User: What chemical problem does this site on an anti-sigma regulatory factor, a Ser/Thr protein kinase from Micromonosporaceae, pose for a 79-residue minibinder?

Target: MDAARDGDLSPRSEATAPLAVRFTATEITGLRHEVARLAAAHGLRDDRLDDFVFAVYEILTNAVRHGGGSGSLQLDHVGAELVCQVDDDGPGFAAGQLSAQSPLRTGGRGLQLVRELTDSLTIIPRTPGTSVEVRVSLAAVL

Starting binder: MEITDEELDRRFLRAAIALMRARPEMAPGVLEQLASLTGEFGPLKISLDDGKEEFDLSKEEDFERFEEYMREERRRRLQ

The two are predicted to dock like this:
């Protein structure tokens, strides 16, 4: 191994460590707080921080209301983006149902809010469950 | 950053109000989210319009008055 040991430079600080947790309805408020702290630690500020937190909370609320009441959240940076993925434990979309009845897939108030407040929203059906991923750029703050 | 949970709740509320003012079409969805939080705040007082409107969102009557205030503001901004 050459001088590339610098690739293991300093460990990430506790403030920017990845977040990976499971949740139920009783945890989503506390998780909103953790997301806010972690996003701020990554350098999101003011409106961008607030928008991201609001979008993630909407996704958590939808997982609880429509996704079986529980799920998992992962939050970390990937390159110059902060990426949050929420996987619900619900029944998921049936094959061929993605376009029809899901509040997460179409222009419900919650999905419009998430689309407007983040740089990217991706909804991935699973069997079972649904994955919702949002991204925001960190380039302006890095 | 040692932001308390209470300070984060206040920040979330202020940001939600600012969002509803900047994007009035989003107000119904934002109000629905805020309603899910009313039982989890301690005394949470907000002052709008330079103190002309004051609400304690831990109180059900004040939250209802706050919702109507924001709906009226949305209506005015969307005329």
């Amino acid at each position: 191994m050459d001088a590339a040991r610098d690739g293991d430079l300093s460990p990430r600080s506790e403030a920017t460590a990845p977040l990976a947790v499971r949740f139920t309805a009783t945890e989503i408020t506390g998780l909103r707080h953790e997301v806010a702290r972690l996003a701020a630690a990554h350098g999101l500020r003011d409106d961008r921080l607030d928008d991201f937190v609001f979008a993630v909370y909407e996704i958590l609320t939808n997982a609880v209301r429509h996704g079986g009441g529980s799920g998992s959240l992962q939050l970390d940076h990937v390159g110059a983006e902060l990426v949050c993925q929420v996987d619900d434990d619900g029944p998921g979309f049936a094959a061929g149902q993605l376009s029809a009845q899901s509040p997460l897939r179409t222009g419900g108030r919650g999905l419009q809010l998430v689309r407007e407040l983040t740089d990217s929203l991706t909804i991935i059906p699973r069997t079972p469950g649904t994955s919702v991923e949002v991204r925001v750029s960190l380039a302006a703050v890095l | 950053m040692e932001i308390t949970d209470e300070e984060l709740d206040r920040r979330f509320l202020r940001a939600a109000i600012a969002l509803m003012r900047a994007r009035p079409e989003m107000a119904p969805g934002v109000l629905e989210q805020l309603a899910s939080l009313t039982g989890e705040f301690g005394p949470l007082k907000i002052s709008l319009d330079d103190g002309k409107e004051e609400f304690d969102l831990s109180k059900e009557e004040d939250f209802e008055r706050f919702e109507e205030y924001m709906r009226e503001e949305r209506r005015r901004r969307l005329q």

Reply: The binder must cover greasy side chains, including the target's Phe54, Tyr57 and Leu113, while accommodating arginines and acids around them. All structures and outcomes here come from comparing computed models, not from measurement. Substituted residues are the binder's, and their contact partners are the target's.

User: The first mutant has serine in place of Asp5, which touches His33 and salt-bridges Arg37, and histidine in place of Arg23, which salt-bridges Glu116. How does it compare with the start?

Reply: Predicted binding is far worse, with no reliable placement. Losing either salt bridge could be responsible.

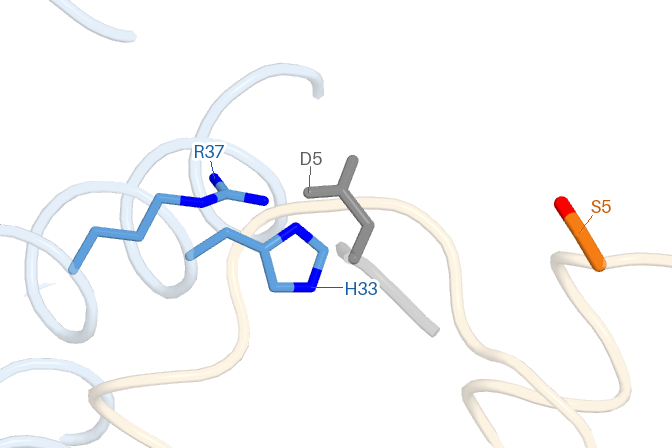
Serine in place of Asp5, overlaid on the earlier pose near His33 and Arg37, with the old side chain gray, the new orange and target residues blue. The close-ups each come from a single predicted structure, whose polar contacts are dashed; only those that persist from model to model count as bonds in the text.

User: Briefly, what of asparagine in place of Asp5, with methionine in place of Leu19, which rests on Leu117?

Reply: Little predicted effect, so the start remains the current lead. Asn5 keeps His33 and hydrogen-bonds to Arg37, while Met19 touches Phe54 and Leu117. A neutral hydrogen bond may suffice at position 5.

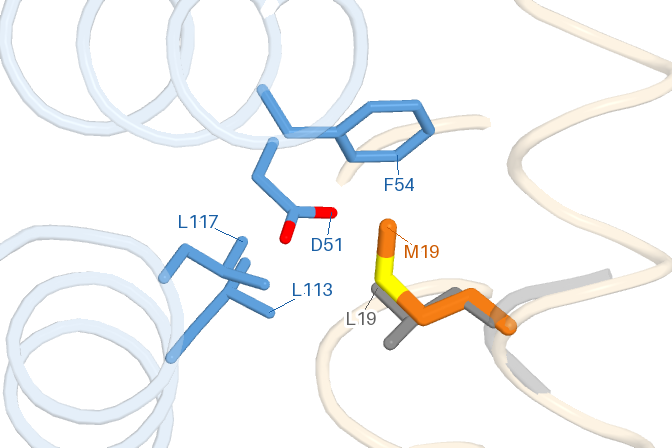
Methionine in place of Leu19, with Phe54, Leu113 and Leu117.

User: Gly29 grazes Arg109, and Glu40 hydrogen-bonds to Thr29. Is alanine in place of Gly29, with arginine in place of Glu40, worth pursuing?

Reply: No, predicted binding is far worse and the pose uncertain. Crowding or charge reversal could explain it.

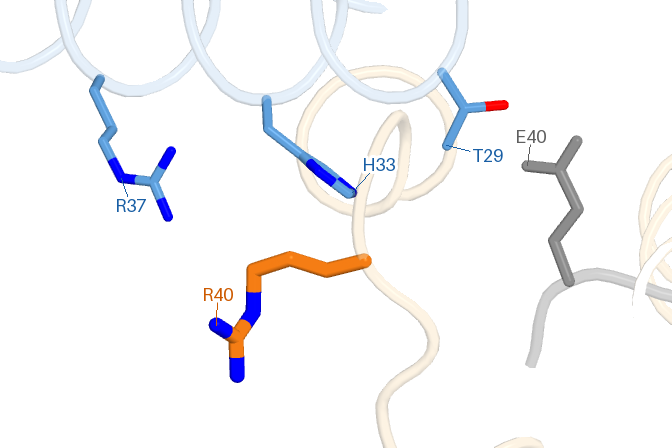
Arginine in place of Glu40, overlaid on the earlier pose near Thr29, His33 and Arg37.

User: Ala16 touches Phe54, and Pro28 touches Arg109. Does lysine in place of Ala16, with glutamate in place of Pro28, make a stronger binder or a weaker one?

Reply: A much weaker one in the model, with no dependable pose to show which substitution is responsible.

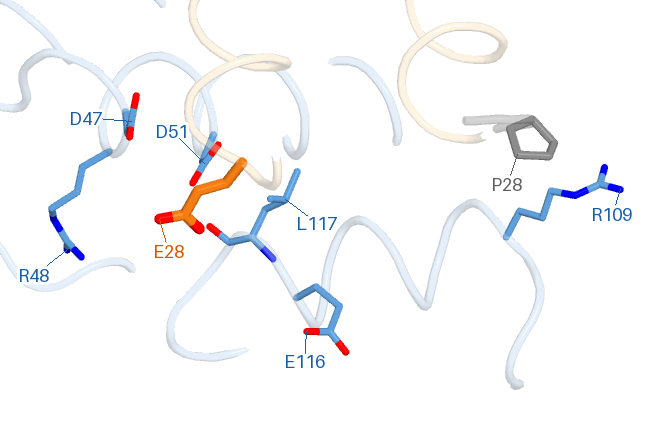
Glutamate in place of Pro28, overlaid on the earlier pose near Asp51, Arg109 and Glu116.

User: Does glutamate in place of Pro28 disrupt association when paired with glutamine in place of Leu37, which lies against Tyr57?

Reply: No, predicted association improves, and this becomes the current lead. Glu28 rests against Arg109, while Gln37 keeps Tyr57 and adds a hydrogen bond to Arg32. An amide plausibly suits this partly polar spot. The result also casts suspicion on Lys16 in the previous mutant.

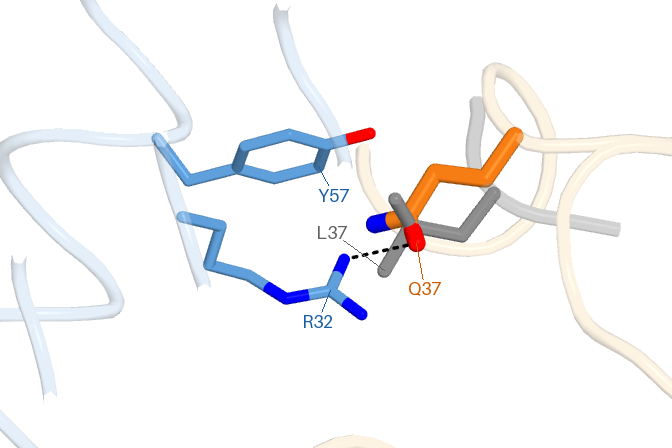
Glutamine in place of Leu37, with Arg32 and Tyr57, the old binder overlaid on the new pose.

User: Ile3 hydrogen-bonds to Arg37 through its backbone, and Met26 touches Leu113, Glu116 and Leu117. How does tryptophan in place of Ile3, with leucine in place of Met26, compare?

Reply: It is predicted to bind better, and both substitutions are kept. Trp3 retains the backbone bond and reaches Ala40 and Leu49, while Leu26 trades Leu117 for Gln112. The large ring may bury more nonpolar surface, though neither substitution is tested alone.

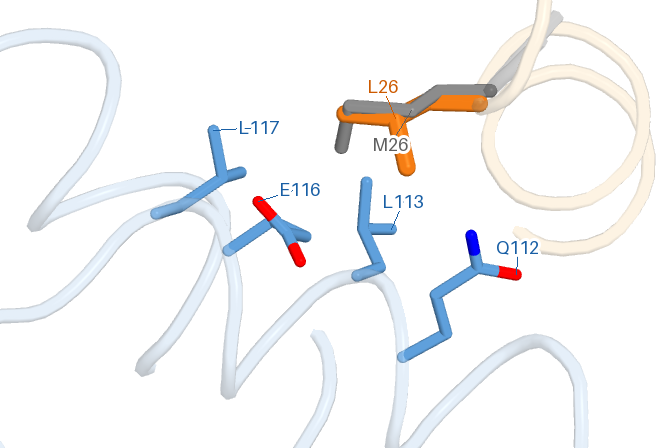
Leucine in place of Met26, with Gln112, Leu113, Glu116 and Leu117.

User: Phe12 sits against Arg32, Val53, Phe54 and Tyr57, and Arg23 pairs with Glu116. What do glutamine in place of Phe12 and lysine in place of Arg23 do?

Reply: They severely impair predicted binding. The binder docks differently, with Gln12 hydrogen-bonding to Arg109 and Lys23 lacking a steady partner. Removing a central aromatic ring is a plausible cause, but the lost salt bridge may matter too.

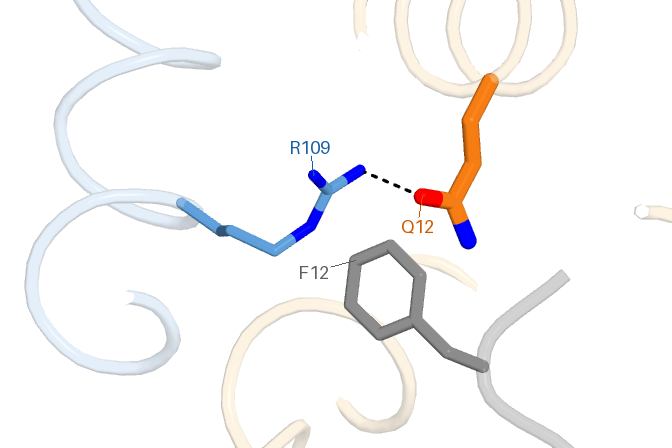
Glutamine in place of Phe12, with Arg109, the old binder overlaid on the new pose.

User: Is proline in place of Glu28, which leans on Arg109, worth pursuing?

Reply: No, expected binding is far worse. The pose shifts, Pro28 only brushes Arg32 and Tyr57, and the binder's Glu32 stops packing against Arg109. This lone reversal shows that the current lead's model depends on Glu28, perhaps to position the second helix.

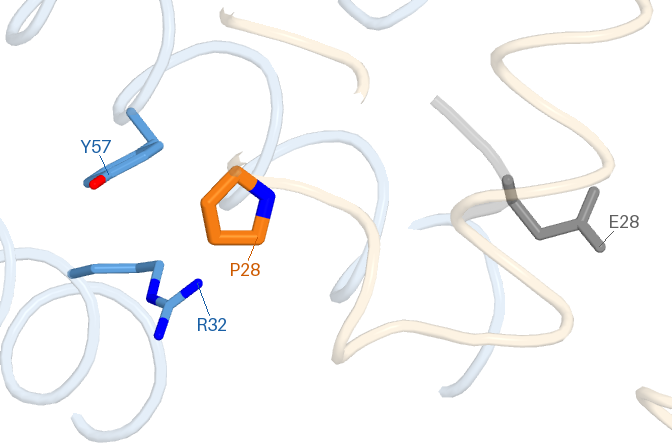
Proline in place of Glu28, with Arg32 and Tyr57, the old binder overlaid on the new pose.

User: With tyrosine in place of Asp5, the partner of His33 and Arg37, is the binder stronger or weaker?

Reply: Far weaker by prediction, without a trustworthy pose. Given the asparagine result, this position may need a compact group shaped to hydrogen-bond with Arg37.

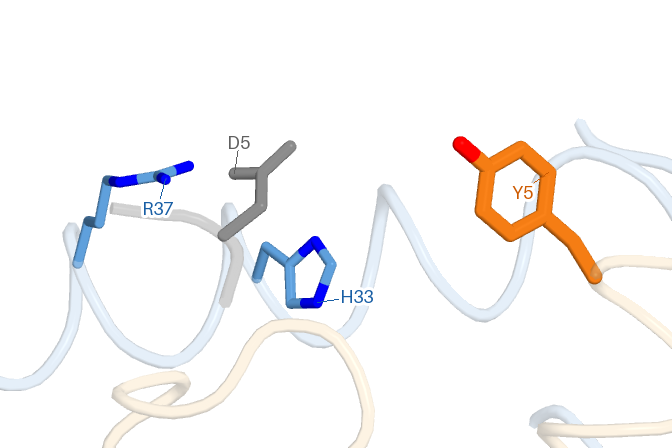
Tyrosine in place of Asp5, overlaid on the earlier pose near His33 and Arg37.

User: Ala15 touches Asp50, and Glu28 touches Arg109. Does glycine in place of Ala15, with lysine in place of Glu28, disrupt association?

Reply: Yes, modelled association weakens. Gly15 hardly reaches Asp50, and Lys28 still lies against Arg109 but brings like charges together. Repulsion may contribute, as may glycine's tendency to loosen helices.

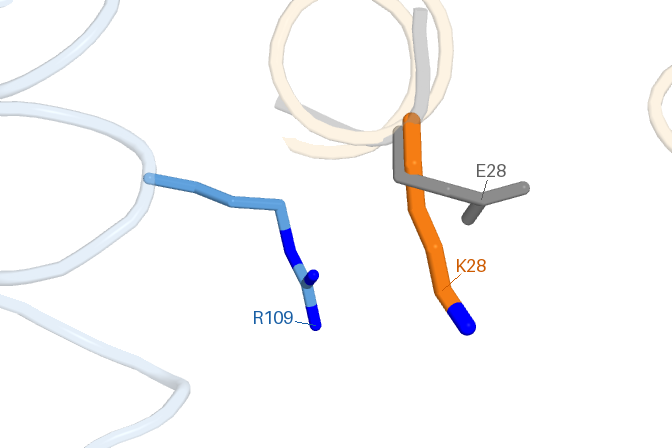
Lysine in place of Glu28, with Arg109.

User: How does aspartate in place of Ala16, which touches Phe54, compare with the current lead?

Reply: It is predicted to bind better and becomes the current lead. Asp16 still touches Phe54. The binder's Phe12 exchanges Phe54 and Tyr57 for His33 and Ala36, and its Asp9 loses a salt bridge to Arg32. The first helix seems to resettle, but these contacts do not clearly explain the gain.

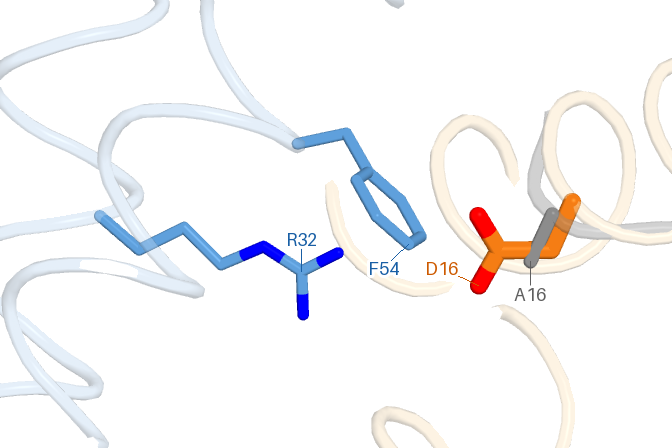
Aspartate in place of Ala16, with Arg32 and Phe54.

User: Briefly, what of methionine in place of Val30, which nestles against Phe54 and Leu113?

Reply: It greatly impairs predicted binding. Met30 keeps both partners and the binder's Asp16 gains a salt bridge to Arg32, but its Gln33 and Gln37 lose hydrogen bonds to the Phe54 backbone and Arg32, respectively. The longer side chain may nudge the second helix out of position.

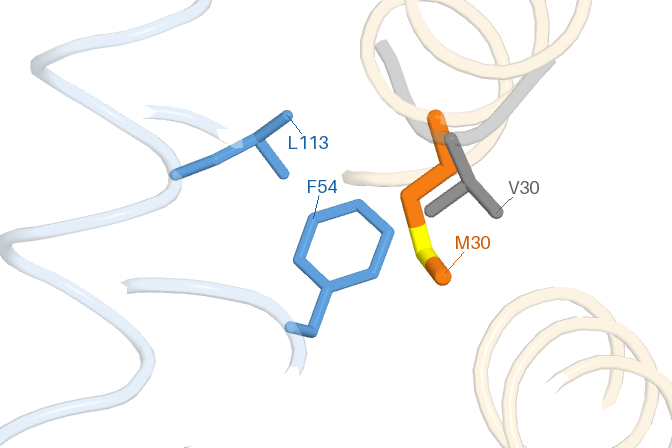
Methionine in place of Val30, with Phe54 and Leu113.

User: Is leucine in place of Glu28, beside Arg109, worth pursuing?

Reply: No, computed binding is far worse, and Leu28 scarcely meets Arg109. Charge alone seems insufficient as an explanation, since the lysine mutant suffers less. A long, polar side chain that stays against Arg109 may matter, with an acid preferred.

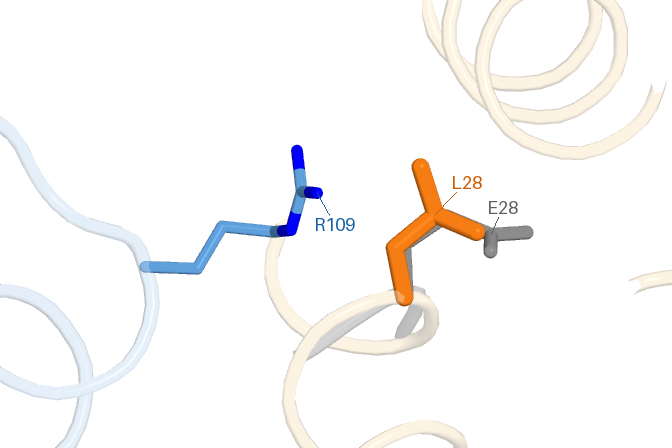
Leucine in place of Glu28, with Arg109.

User: Leu26 touches Leu113 and Glu116, while Gln37 engages Arg32 and Tyr57. Does phenylalanine in place of Leu26, with alanine in place of Gln37, make a stronger binder or a weaker one?

Reply: A far weaker one in the model. The pose shifts, neither new residue holds a contact, and the binder's Glu32 loses its salt bridge to Arg109. Added bulk or the missing amide could be responsible.

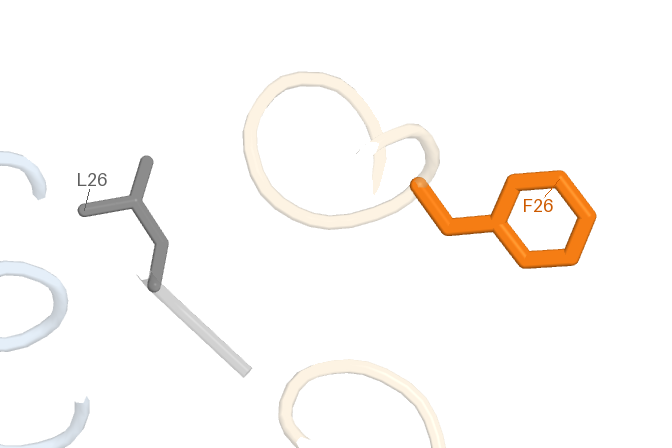
Phenylalanine in place of Leu26, the old binder overlaid on the new pose, with no target residue close enough to draw.

User: Leu8 lies against His33, Ala36 and Arg37, while Phe41 has no stable partner. Does arginine in place of Leu8, with tyrosine in place of Phe41, disrupt association?

Reply: Yes, predicted association suffers badly. In a different pose, Arg8 has no lasting contact and Tyr41 meets Arg109. A positive charge may be unwelcome beside Arg37, though the two effects cannot be separated.

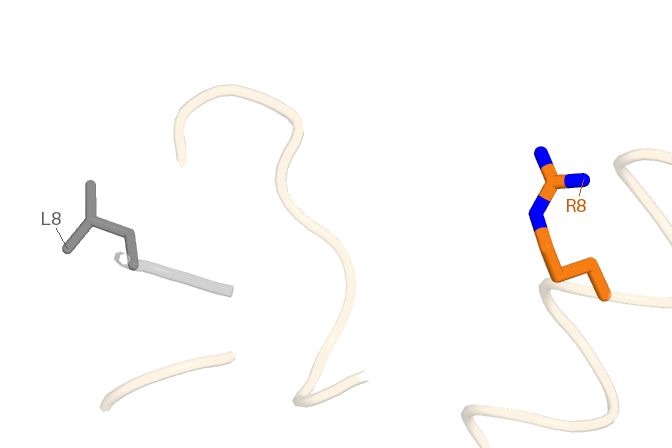
Arginine in place of Leu8, the old binder overlaid on the new pose, with no target residue close enough to draw.

User: Asp9 hydrogen-bonds to His33, and Val30 touches Phe54 and Leu113. How does glutamate in place of Asp9, with serine in place of Val30, compare?

Reply: Predicted binding is far worse, with no convincing pose. Serine probably suits those greasy neighbors poorly, but the longer acid could also interfere.

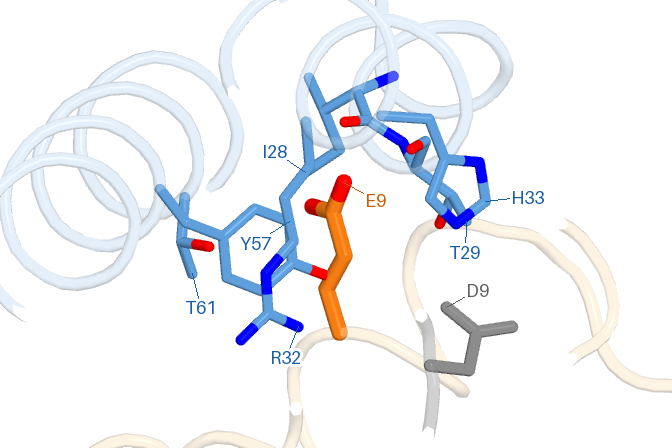
Glutamate in place of Asp9, overlaid on the earlier pose near Thr29, Arg32 and His33.

User: Asp16 touches Phe54. Gln33 lies against Phe54 and Tyr57 and hydrogen-bonds to Glu58 and the Phe54 backbone. What do alanine in place of Asp16 and methionine in place of Gln33 do?

Reply: They sharply impair predicted binding. Ala16 touches Phe54, and the binder's Phe12 and Asp9 return to their earlier contacts. Met33 touches Phe54, Tyr57 and Glu58 but makes neither hydrogen bond. That loss probably compounds the reversal of a favorable substitution.

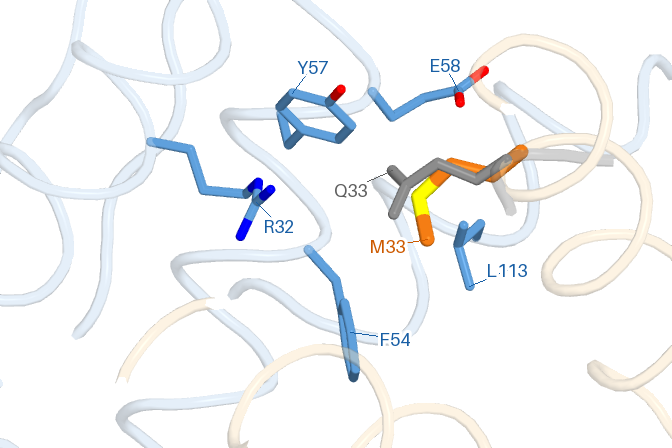
Methionine in place of Gln33, with Phe54, Tyr57 and Glu58.

User: Which design is best overall?

Reply: The one carrying Trp3, Asp16, Leu26, Glu28 and Gln37. It is predicted to bind far better than the start, with a confidently modelled interface.

Final binder: MEWTDEELDRRFLRADIALMRARPELAEGVLEQLASQTGEFGPLKISLDDGKEEFDLSKEEDFERFEEYMREERRRRLQ

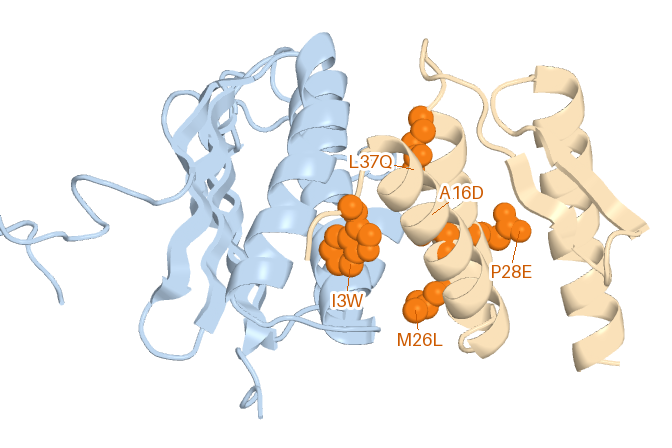
The final complex, with the target pale blue, the binder pale orange and side chains that differ from the start as orange spheres.

User: What does this target want from a binder?

Reply: The predictions favor fitted nonpolar side chains interspersed with polar partners. Single substitutions give the clearest evidence: glutamate at binder position 28 against Arg109, aspartate at 16 and compact valine at 30 against Phe54, and aspartate at 5 facing Arg37, where asparagine also seems tolerated.

Paired substitutions more tentatively support Trp3, Leu8, Phe12 and Leu26 for packing, Gln33 and Gln37 for hydrogen bonds, and Arg23 for the target's Glu116. The models argue against tyrosine at 5, proline or leucine at 28 and methionine at 30, and less certainly against positive charges at 8, 16 or 28.